# A helical minibinder against a pyridoxamine 5'-phosphate oxidase domain protein

The starting design is a 93-residue minibinder that lays its first two helices against a pyridoxamine 5'-phosphate oxidase N-terminal domain-containing protein from Actinomycetes. Nothing here was measured: all structures and all effects on binding are computed predictions.

Target sequence: MTPPPPRTVGQRRTDTLHRLDHDVDVWVATADAAGAPHLVPLSFLWDGETLLISTVATSPTARNLRAGGRVRLTAGPTRDVVLVEGSAELVDDLTAEVGDAFAVKTGFDPRELRDYAYFRIRPERIQAWREANELAGRDLMVGGAWRG

Starting design: GEAERVDEAFERARRLFPYMARRARRAAKAMGLGPDESREFVAEQLTKAARFMLSRARRRGLSPAGRRELRRRIKRELREEYGLTDEQLAEIR

The two are predicted to dock like this:
């Protein structure tokens, strides 16, 4: 069985943006100052430029992100990879409409729960590939800029 | 009273709809949808937002009469400001 030909950069970007708009959850990887990794699934909202996530304010994820920490996220199955690397900031001024949009998309409204915080993640690098014949050309965003 | 709660809920929905529409238009463009498919996608996202707002109103204790009034105002807003069709509006319960 031969894999299909590699998708073009444009096709991969379209598929990636669809995944980010459609999927409810991503795996979120963070690390503390000692490098100890932490990995959990979190619901998210993609707004076309950033990912909004929410988690318990005292969680290891929240502590790691508050340190201005780097974050990696992956969406979708492991044979249809979307991998995002970026930086996170605590959201102090969540508007009602953004919170409502998060709840509409995810089915989860952290504002109705205790001690949840929101973080906004700005992608710096995005990679997407399916089979090994797509490893070449997998960088769709480098330095916060979409390629191609 | 109840009338004030309906007004508050409607104003919240009215603030949500432009945000949801803008987000939906960006996603439709990114997906390469044509004009008709884009309009349908935007309408679908607005219908989801409307159902969320009505569900929220129910959870917050609006009476059946208050929820009927809120639904009427939301449908009117979506028809008049966003051009949803009667078929699309029927999705809002």
């Amino acid at each position: 069985m031969t894999p299909p030909p590699p998708r073009t950069v444009g096709q991969r970007r379209t598929d990636t943006l669809h995944r980010l708009d459609h999927d409810v959850d991503v795996w979120v990887a963070t690390a503390d100052a000692a490098g100890a990794p932490h990995l959990v699934p979190l619901s998210f909202l993609w707004d076309g430029e950033t990912l909004l996530i929410s988690t318990v304010a005292t969680s290891p994820t929240a502590r790691n992100l508050r340190a201005g920490g780097r974050v990696r996220l992956t969406a979708g199955p492991t044979r249809d990879v979307v991998l995002v690397e970026g930086s996170a900031e605590l959201v102090d001024d969540l508007t009602a409409e953004v919170g409502d949009a998060f709840a509409v998309k995810t089915g989860f409204d952290p504002r109705e729960l205790r001690d949840y915080a929101y973080f906004r993640i700005r992608p710096e690098r995005i990679q997407a590939w399916r089979e090994a014949n797509e490893l070449a050309g997998r960088d769709l965003m480098v330095g916060g800029a979409w390629r191609g | 009273g109840e009338a004030e709660r309906v007004d508050e809920a409607f104003e919240r929905a009215r603030r949500l709809f432009p945000y949801m529409a803008r987000r939906a238009r960006r996603a439709a463009k990114a997906m390469g949808l044509g004009p008709d498919e884009s309009r349908e996608f935007v309408a679908e996202q607005l219908t989801k937002a409307a159902r969320f707002m009505l569900s929220r109103a129910r959870r917050r204790g609006l009476s059946p009469a208050g929820r009927r009034e809120l639904r009427r105002r939301i449908k009117r807003e979506l028809r008049e400001e966003y051009g949803l069709t009667d078929e699309q509006l029927a999705e809002i319960r």

Binder residues L16, Y19 and M20 in helix 1 and F52 in helix 2 cover a helical stretch of the target, where nonpolar V98, A101, A103 and V104 lie beside acidic E97 and D100. Further along helix 1, binder R23, R26 and M31 reach a second region around target H18, D21 and L45 to D47. Binder R12 and R59 form salt bridges with target D100 and E112, respectively.

Each round mutates the binder and compares the variant with the reference, meaning the best design so far.

## Round 1: M20R

Binder M20, in helix 1, rests against target A101 and V104. Its replacement by arginine is predicted to be severely damaging, and the variant has no reliably modelled position on the target. The likely difficulty is burying a charge against nonpolar side chains that cannot compensate for the water it loses. M20 stays.

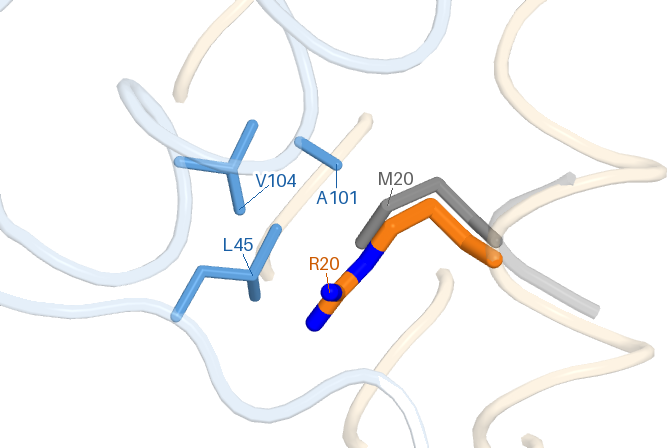
M20R beside target L45, A101 and V104, with the old side chain in gray, the new one in orange and target residues in blue. In every panel, a dashed line is a polar contact in that particular model; only those that persist from model to model count as bonds in the text.

## Round 2: M31H and A49E

Binder M31 in helix 1 lies against target H18, while binder A49 in helix 2 only grazes target V104. Together, M31H and A49E are predicted to destabilize the complex greatly. No dependable arrangement emerges. Histidine may pack less well than flexible methionine, and glutamate may bring unwelcome bulk and charge toward the valine, but the effects cannot be separated. Neither is kept.

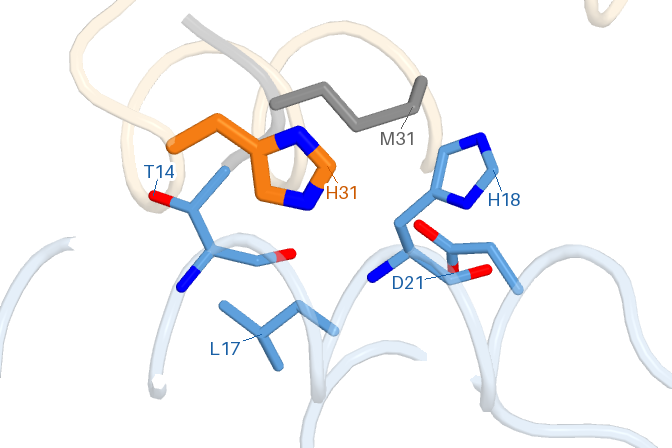
M31H with target T14, L17, H18 and D21.

## Round 3: R23K

In helix 1, binder R23 forms a salt bridge with target D21, touches L45 and hydrogen-bonds to the W46 backbone, while sitting near the like charge of target K105. Lysine here is predicted to be tolerated, with little net change. It lies against target L45 and D47 without the salt bridge or hydrogen bond. Relief from repulsion by K105 may offset those losses. The reference retains arginine.

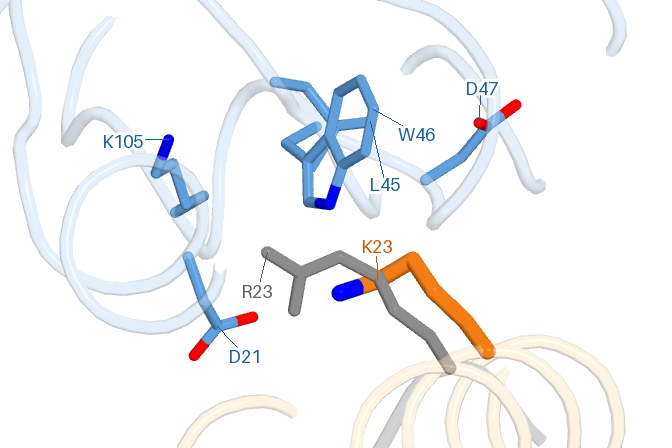
R23K among target D21, L45, W46, D47 and K105.

## Round 4: A49P and F52L

Both mutations fall in helix 2, where binder A49 brushes target V104 and binder F52 covers target D100, A103 and V104. The pair is predicted to be highly damaging, and the binder can no longer be placed with confidence. Proline can disrupt a helix, and leucine lacks the broad face of a ring, so either could contribute. The reference is unchanged.

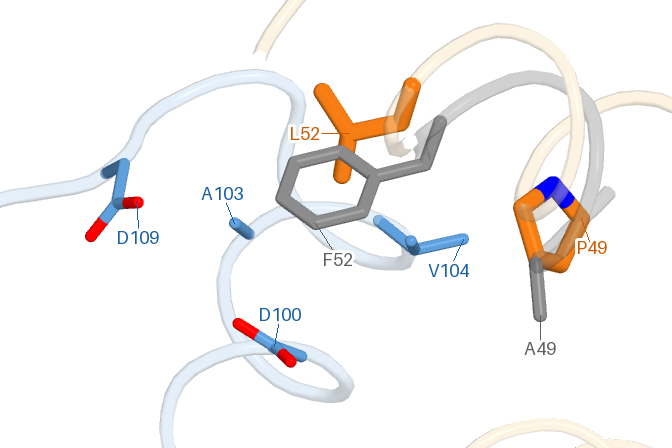
F52L and A49P near target D100, A103, V104 and D109.

## Round 5: L16G and F52N

Binder L16 contacts target D100 from helix 1, and binder F52 meets target D100, A103 and V104 from helix 2. Substituting glycine and asparagine is predicted to destabilize the complex severely. The modelled placement is too uncertain to interpret. Both mutations remove nonpolar surface from the same patch, and glycine also favors helices poorly, which together offer a plausible explanation. The variant is set aside.

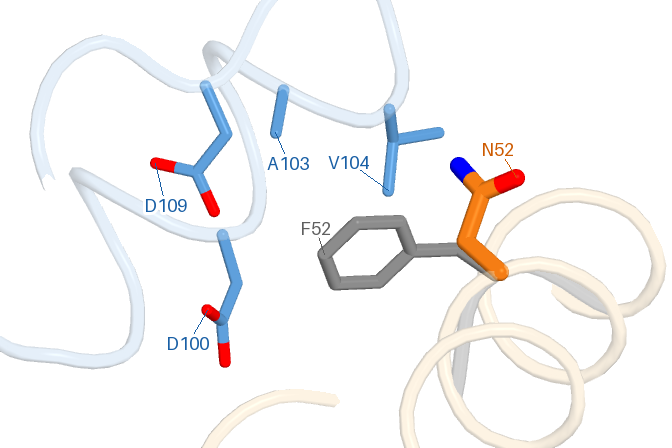
F52N with target D100, A103, V104 and D109, shown with the variant superimposed on the earlier design's pose.

## Round 6: F52L

Leucine now replaces binder F52, the ring over target D100, A103 and V104, with no accompanying mutation. This is predicted to be strongly damaging. L52 reaches the same target residues, and binder M53 gains contact with target D100, so the contacts alone do not explain the result. A branched side chain may fit this surface less closely than a flat ring. Leucine is not adopted.

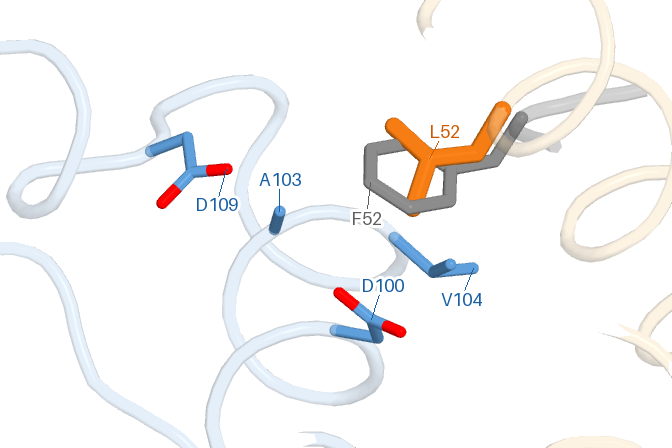
F52L beside target D100, A103, V104 and D109.

## Round 7: F52Y

This mutation adds a hydroxyl to the same binder ring, which lies on target D100, A103 and V104. It is predicted to be advantageous, and the variant becomes the reference. Y52 preserves the packing and adds hydrogen bonds to target D100, D109 and R111. Tyrosine probably suits the site because its ring covers the nonpolar patch while its hydroxyl engages the polar rim.

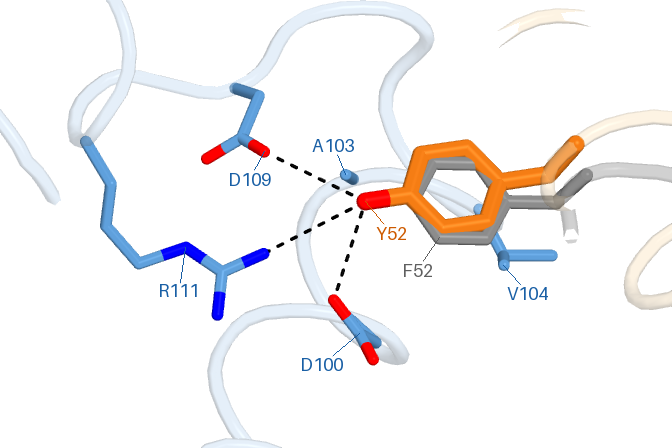
F52Y with target D100, A103, V104, D109 and R111.

## Round 8: M20F

Phenylalanine takes the place of binder M20, which sits against target A101 and V104. A large destabilization of the complex is predicted, so methionine remains. F20 touches the same residues, but neighboring binder Y19 loses contact with target V98. Taken with M20R, this suggests that the position needs a side chain that is both nonpolar and adaptable, and that a rigid ring disturbs the local fit.

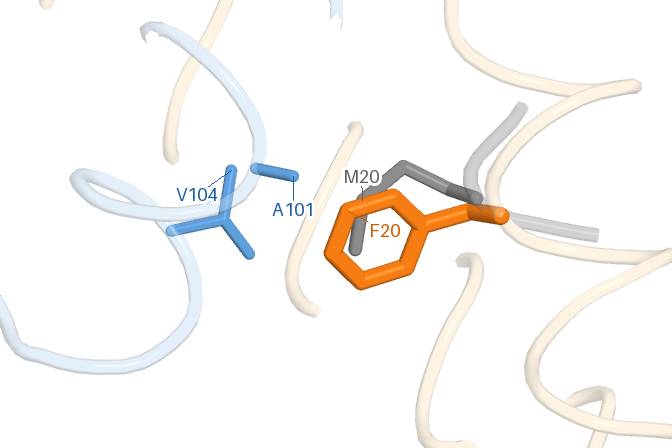
M20F against target A101 and V104.

## Round 9: K48W

Binder K48, in helix 2, makes only glancing contact with target V104. Tryptophan is predicted to be damaging and is not carried forward. Despite its size, W48 also merely skims the valine. Elsewhere, binder L16 gains contact with target A101, and binder R23 comes near the like charge of target K105. The cost may lie in exchanging a well-solvated charge for a ring that finds little to cover.

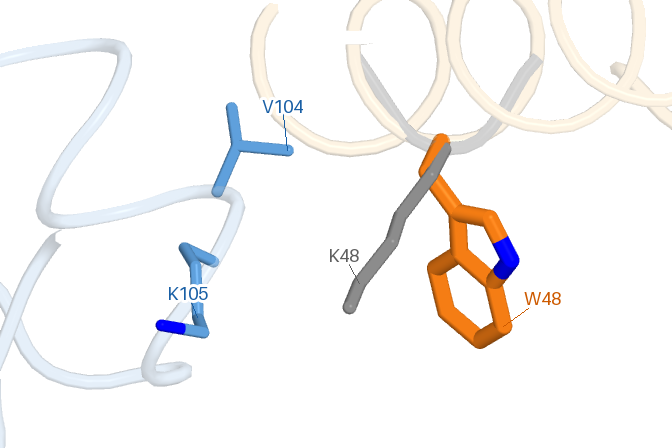
K48W near target V104 and K105.

## Round 10: R59N

Binder R59 extends from helix 2 to form a salt bridge with target E112. The shorter, neutral asparagine is predicted to be tolerated, and the reference stays as it is. N59 has no persistent contact with the target. The salt bridge apparently contributes little, as is common for ion pairs that compete with water.

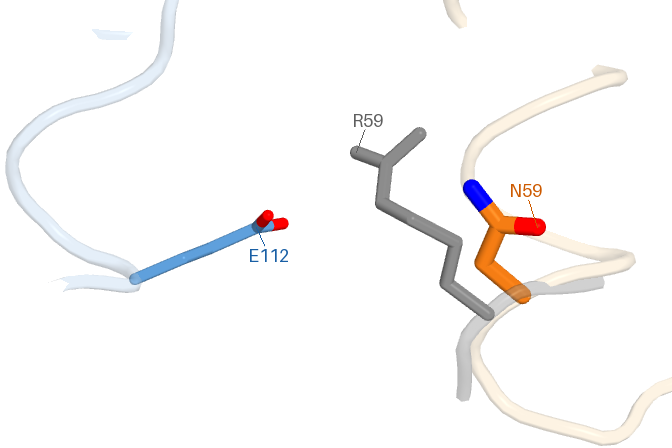
R59N and target E112.

## Round 11: F41Y

Binder F41, in helix 2, has no lasting contact with the target. Changing it to tyrosine is predicted to stabilize the complex, and F41Y joins F52Y in the reference. Y41 hydrogen-bonds to target D21 and rests against H22. Binder R15 and L16 also gain contacts with target E97, the former a salt bridge, and binder R23 recovers its salt bridge with target D21. The hydroxyl probably helps anchor helix 2 to this second region.

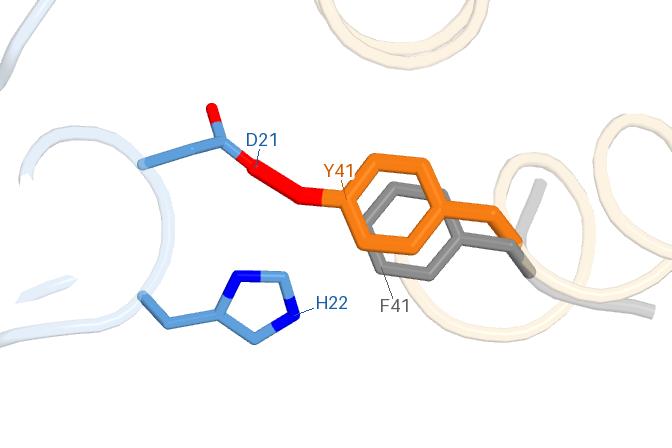
F41Y beside target D21 and H22.

## Round 12: K48R

Arginine preserves the charge of binder K48, at the fringe of target V104. The prediction is that it is tolerated but brings no clear gain, so lysine stays. R48 hydrogen-bonds to the backbone of target V104 and K105, perhaps gaining only enough to pay for immobilizing a long side chain. Compared with tryptophan, a flexible positive residue seems better suited here.

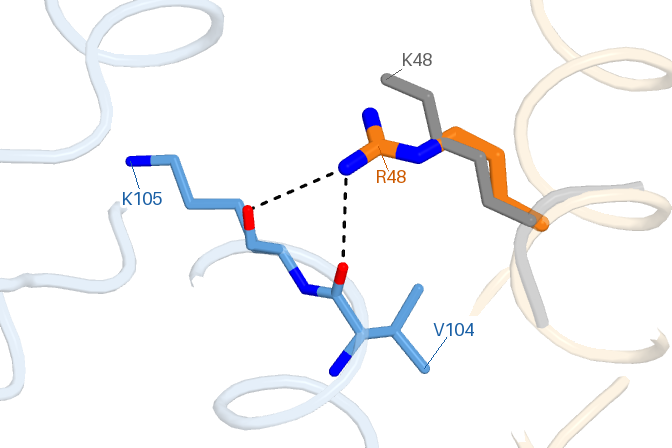
K48R with target V104 and K105.

## Round 13: Y19E

From helix 1, binder Y19 spreads over target E97, V98 and A101. Glutamate is predicted to destabilize the complex, and tyrosine is retained. E19 scarcely reaches target E97. Binder R15 and L16 lose their contacts with that residue, and binder R23 loses its salt bridge with target D21. New packing of binder R23 on target A101 and binder A49 on target V104 does not appear to compensate. Loss of the ring and repulsion from an acidic surface are both likely causes.

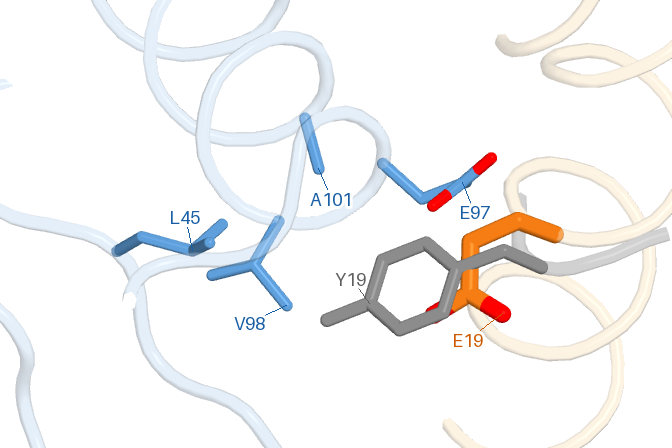
Y19E among target L45, E97, V98 and A101.

## Round 14: L16F and R26D

Both positions lie in helix 1. Binder L16 touches target E97 and D100. Binder R26 hydrogen-bonds to the backbone of target D47, lies against target G48 and E49, and forms a salt bridge with the latter. The combination of L16F and R26D is predicted to be advantageous, and both enter the reference.

F16 covers target A101 and V104 as well as E97 and D100, whereas D26 makes no sustained contact. Binder M31 gains contact with target D21, and binder M53 with target D100. In exchange, binder R15 loses its salt bridge and binder Y19 leaves target V98 and A101. Broader packing by F16 is a plausible source of the gain, but neither mutation is tested alone.

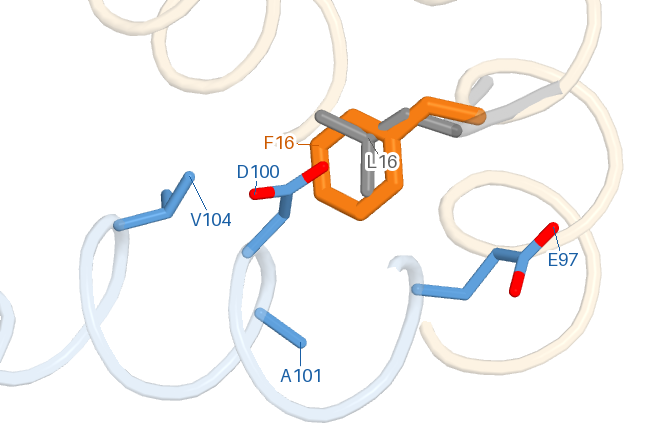
L16F with target E97, D100, A101 and V104.

## Round 15: F16H and A27G

Binder F16 spans target E97, D100, A101 and V104, while binder A27, further along helix 1, just reaches target D21. Severe damage is predicted when they become histidine and glycine, and no trustworthy placement results. A smaller, more polar ring may cover the patch poorly, and glycine may loosen the helix, though their shares are unknown. Both are discarded.

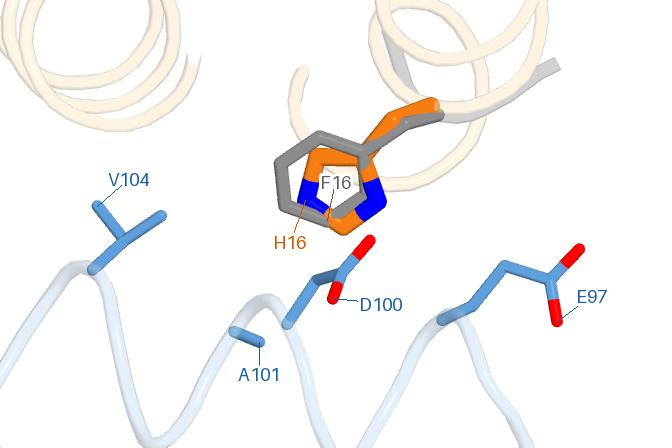
F16H near target E97, D100, A101 and V104.

## Round 16: K48I and R59Y

In helix 2, binder K48 lightly touches target V104, and binder R59 pairs with target E112. Introducing isoleucine and tyrosine is predicted to destabilize the complex strongly, so the reference stands. I48 remains marginal to the valine, and Y59 lies against E112 without a salt bridge. Binder Y19 regains target V98, but binder R23 loses target L45, and binder M31 loses target L17 and D21. Removing two positive charges near an acidic target may matter. Since R59N is tolerated, however, the lost salt bridge alone is an unlikely explanation.

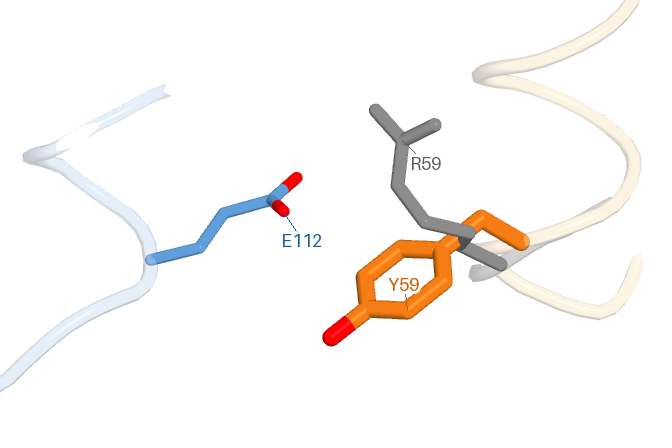
R59Y beside target E112.

## Round 17: A27S

Serine adds a hydroxyl to binder A27, which grazes target D21 from helix 1. The mutation is predicted to be damaging and is not kept. S27 forms a hydrogen bond to target D21, but binder Y41 loses its own bond to that residue, and binder M31 no longer touches it. The new bond appears to displace more useful interactions.

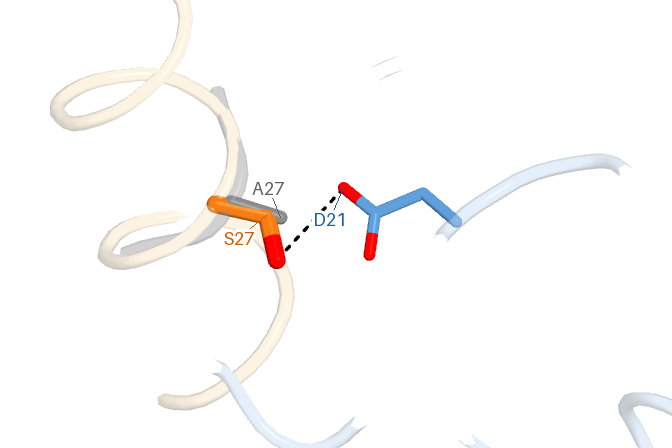
A27S and target D21.

## The best design and what the target favors

The best design of the series is the reference from round 14, carrying L16F, R26D, F41Y and F52Y. It is predicted to form a far more favorable complex than the starting design, and its interface is modelled with confidence.

Final design: GEAERVDEAFERARRFFPYMARRARDAAKAMGLGPDESREYVAEQLTKAARYMLSRARRRGLSPAGRRELRRRIKRELREEYGLTDEQLAEIR

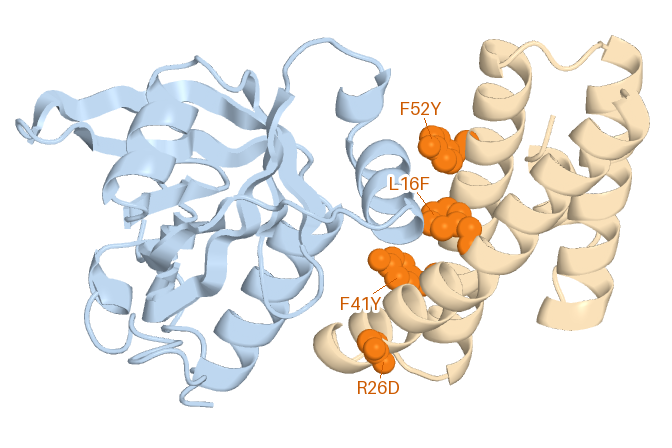
The whole final complex, with the target in pale blue, the binder in pale orange and side chains that differ from the start as orange spheres.

The predictions favor a binder that closely covers the target's helical surface from E97 to V104. On the binder, this means tyrosine at 52 to combine packing with hydrogen bonds to target D100 and R111, flexible methionine at 20, and tyrosine in preference to glutamate at 19. Phenylalanine at 16 is favored too, at least alongside R26D. In the second region, the predictions favor tyrosine at binder position 41, bonded to target D21, with alanine at binder position 27 leaving that bond undisturbed.

Some charged binder positions allow more freedom, since R23K, K48R and R59N are each predicted to be tolerated. The changes to avoid, according to the predictions, are arginine or phenylalanine at 20, leucine at 52, an acid at 19, tryptophan at 48 and a competing hydroxyl at 27. Glycine and proline in the interface helices also appear in strongly disfavored variants, though always with another mutation. Added hydrogen bonds do not always help, and the predicted gains come where they accompany aromatic packing.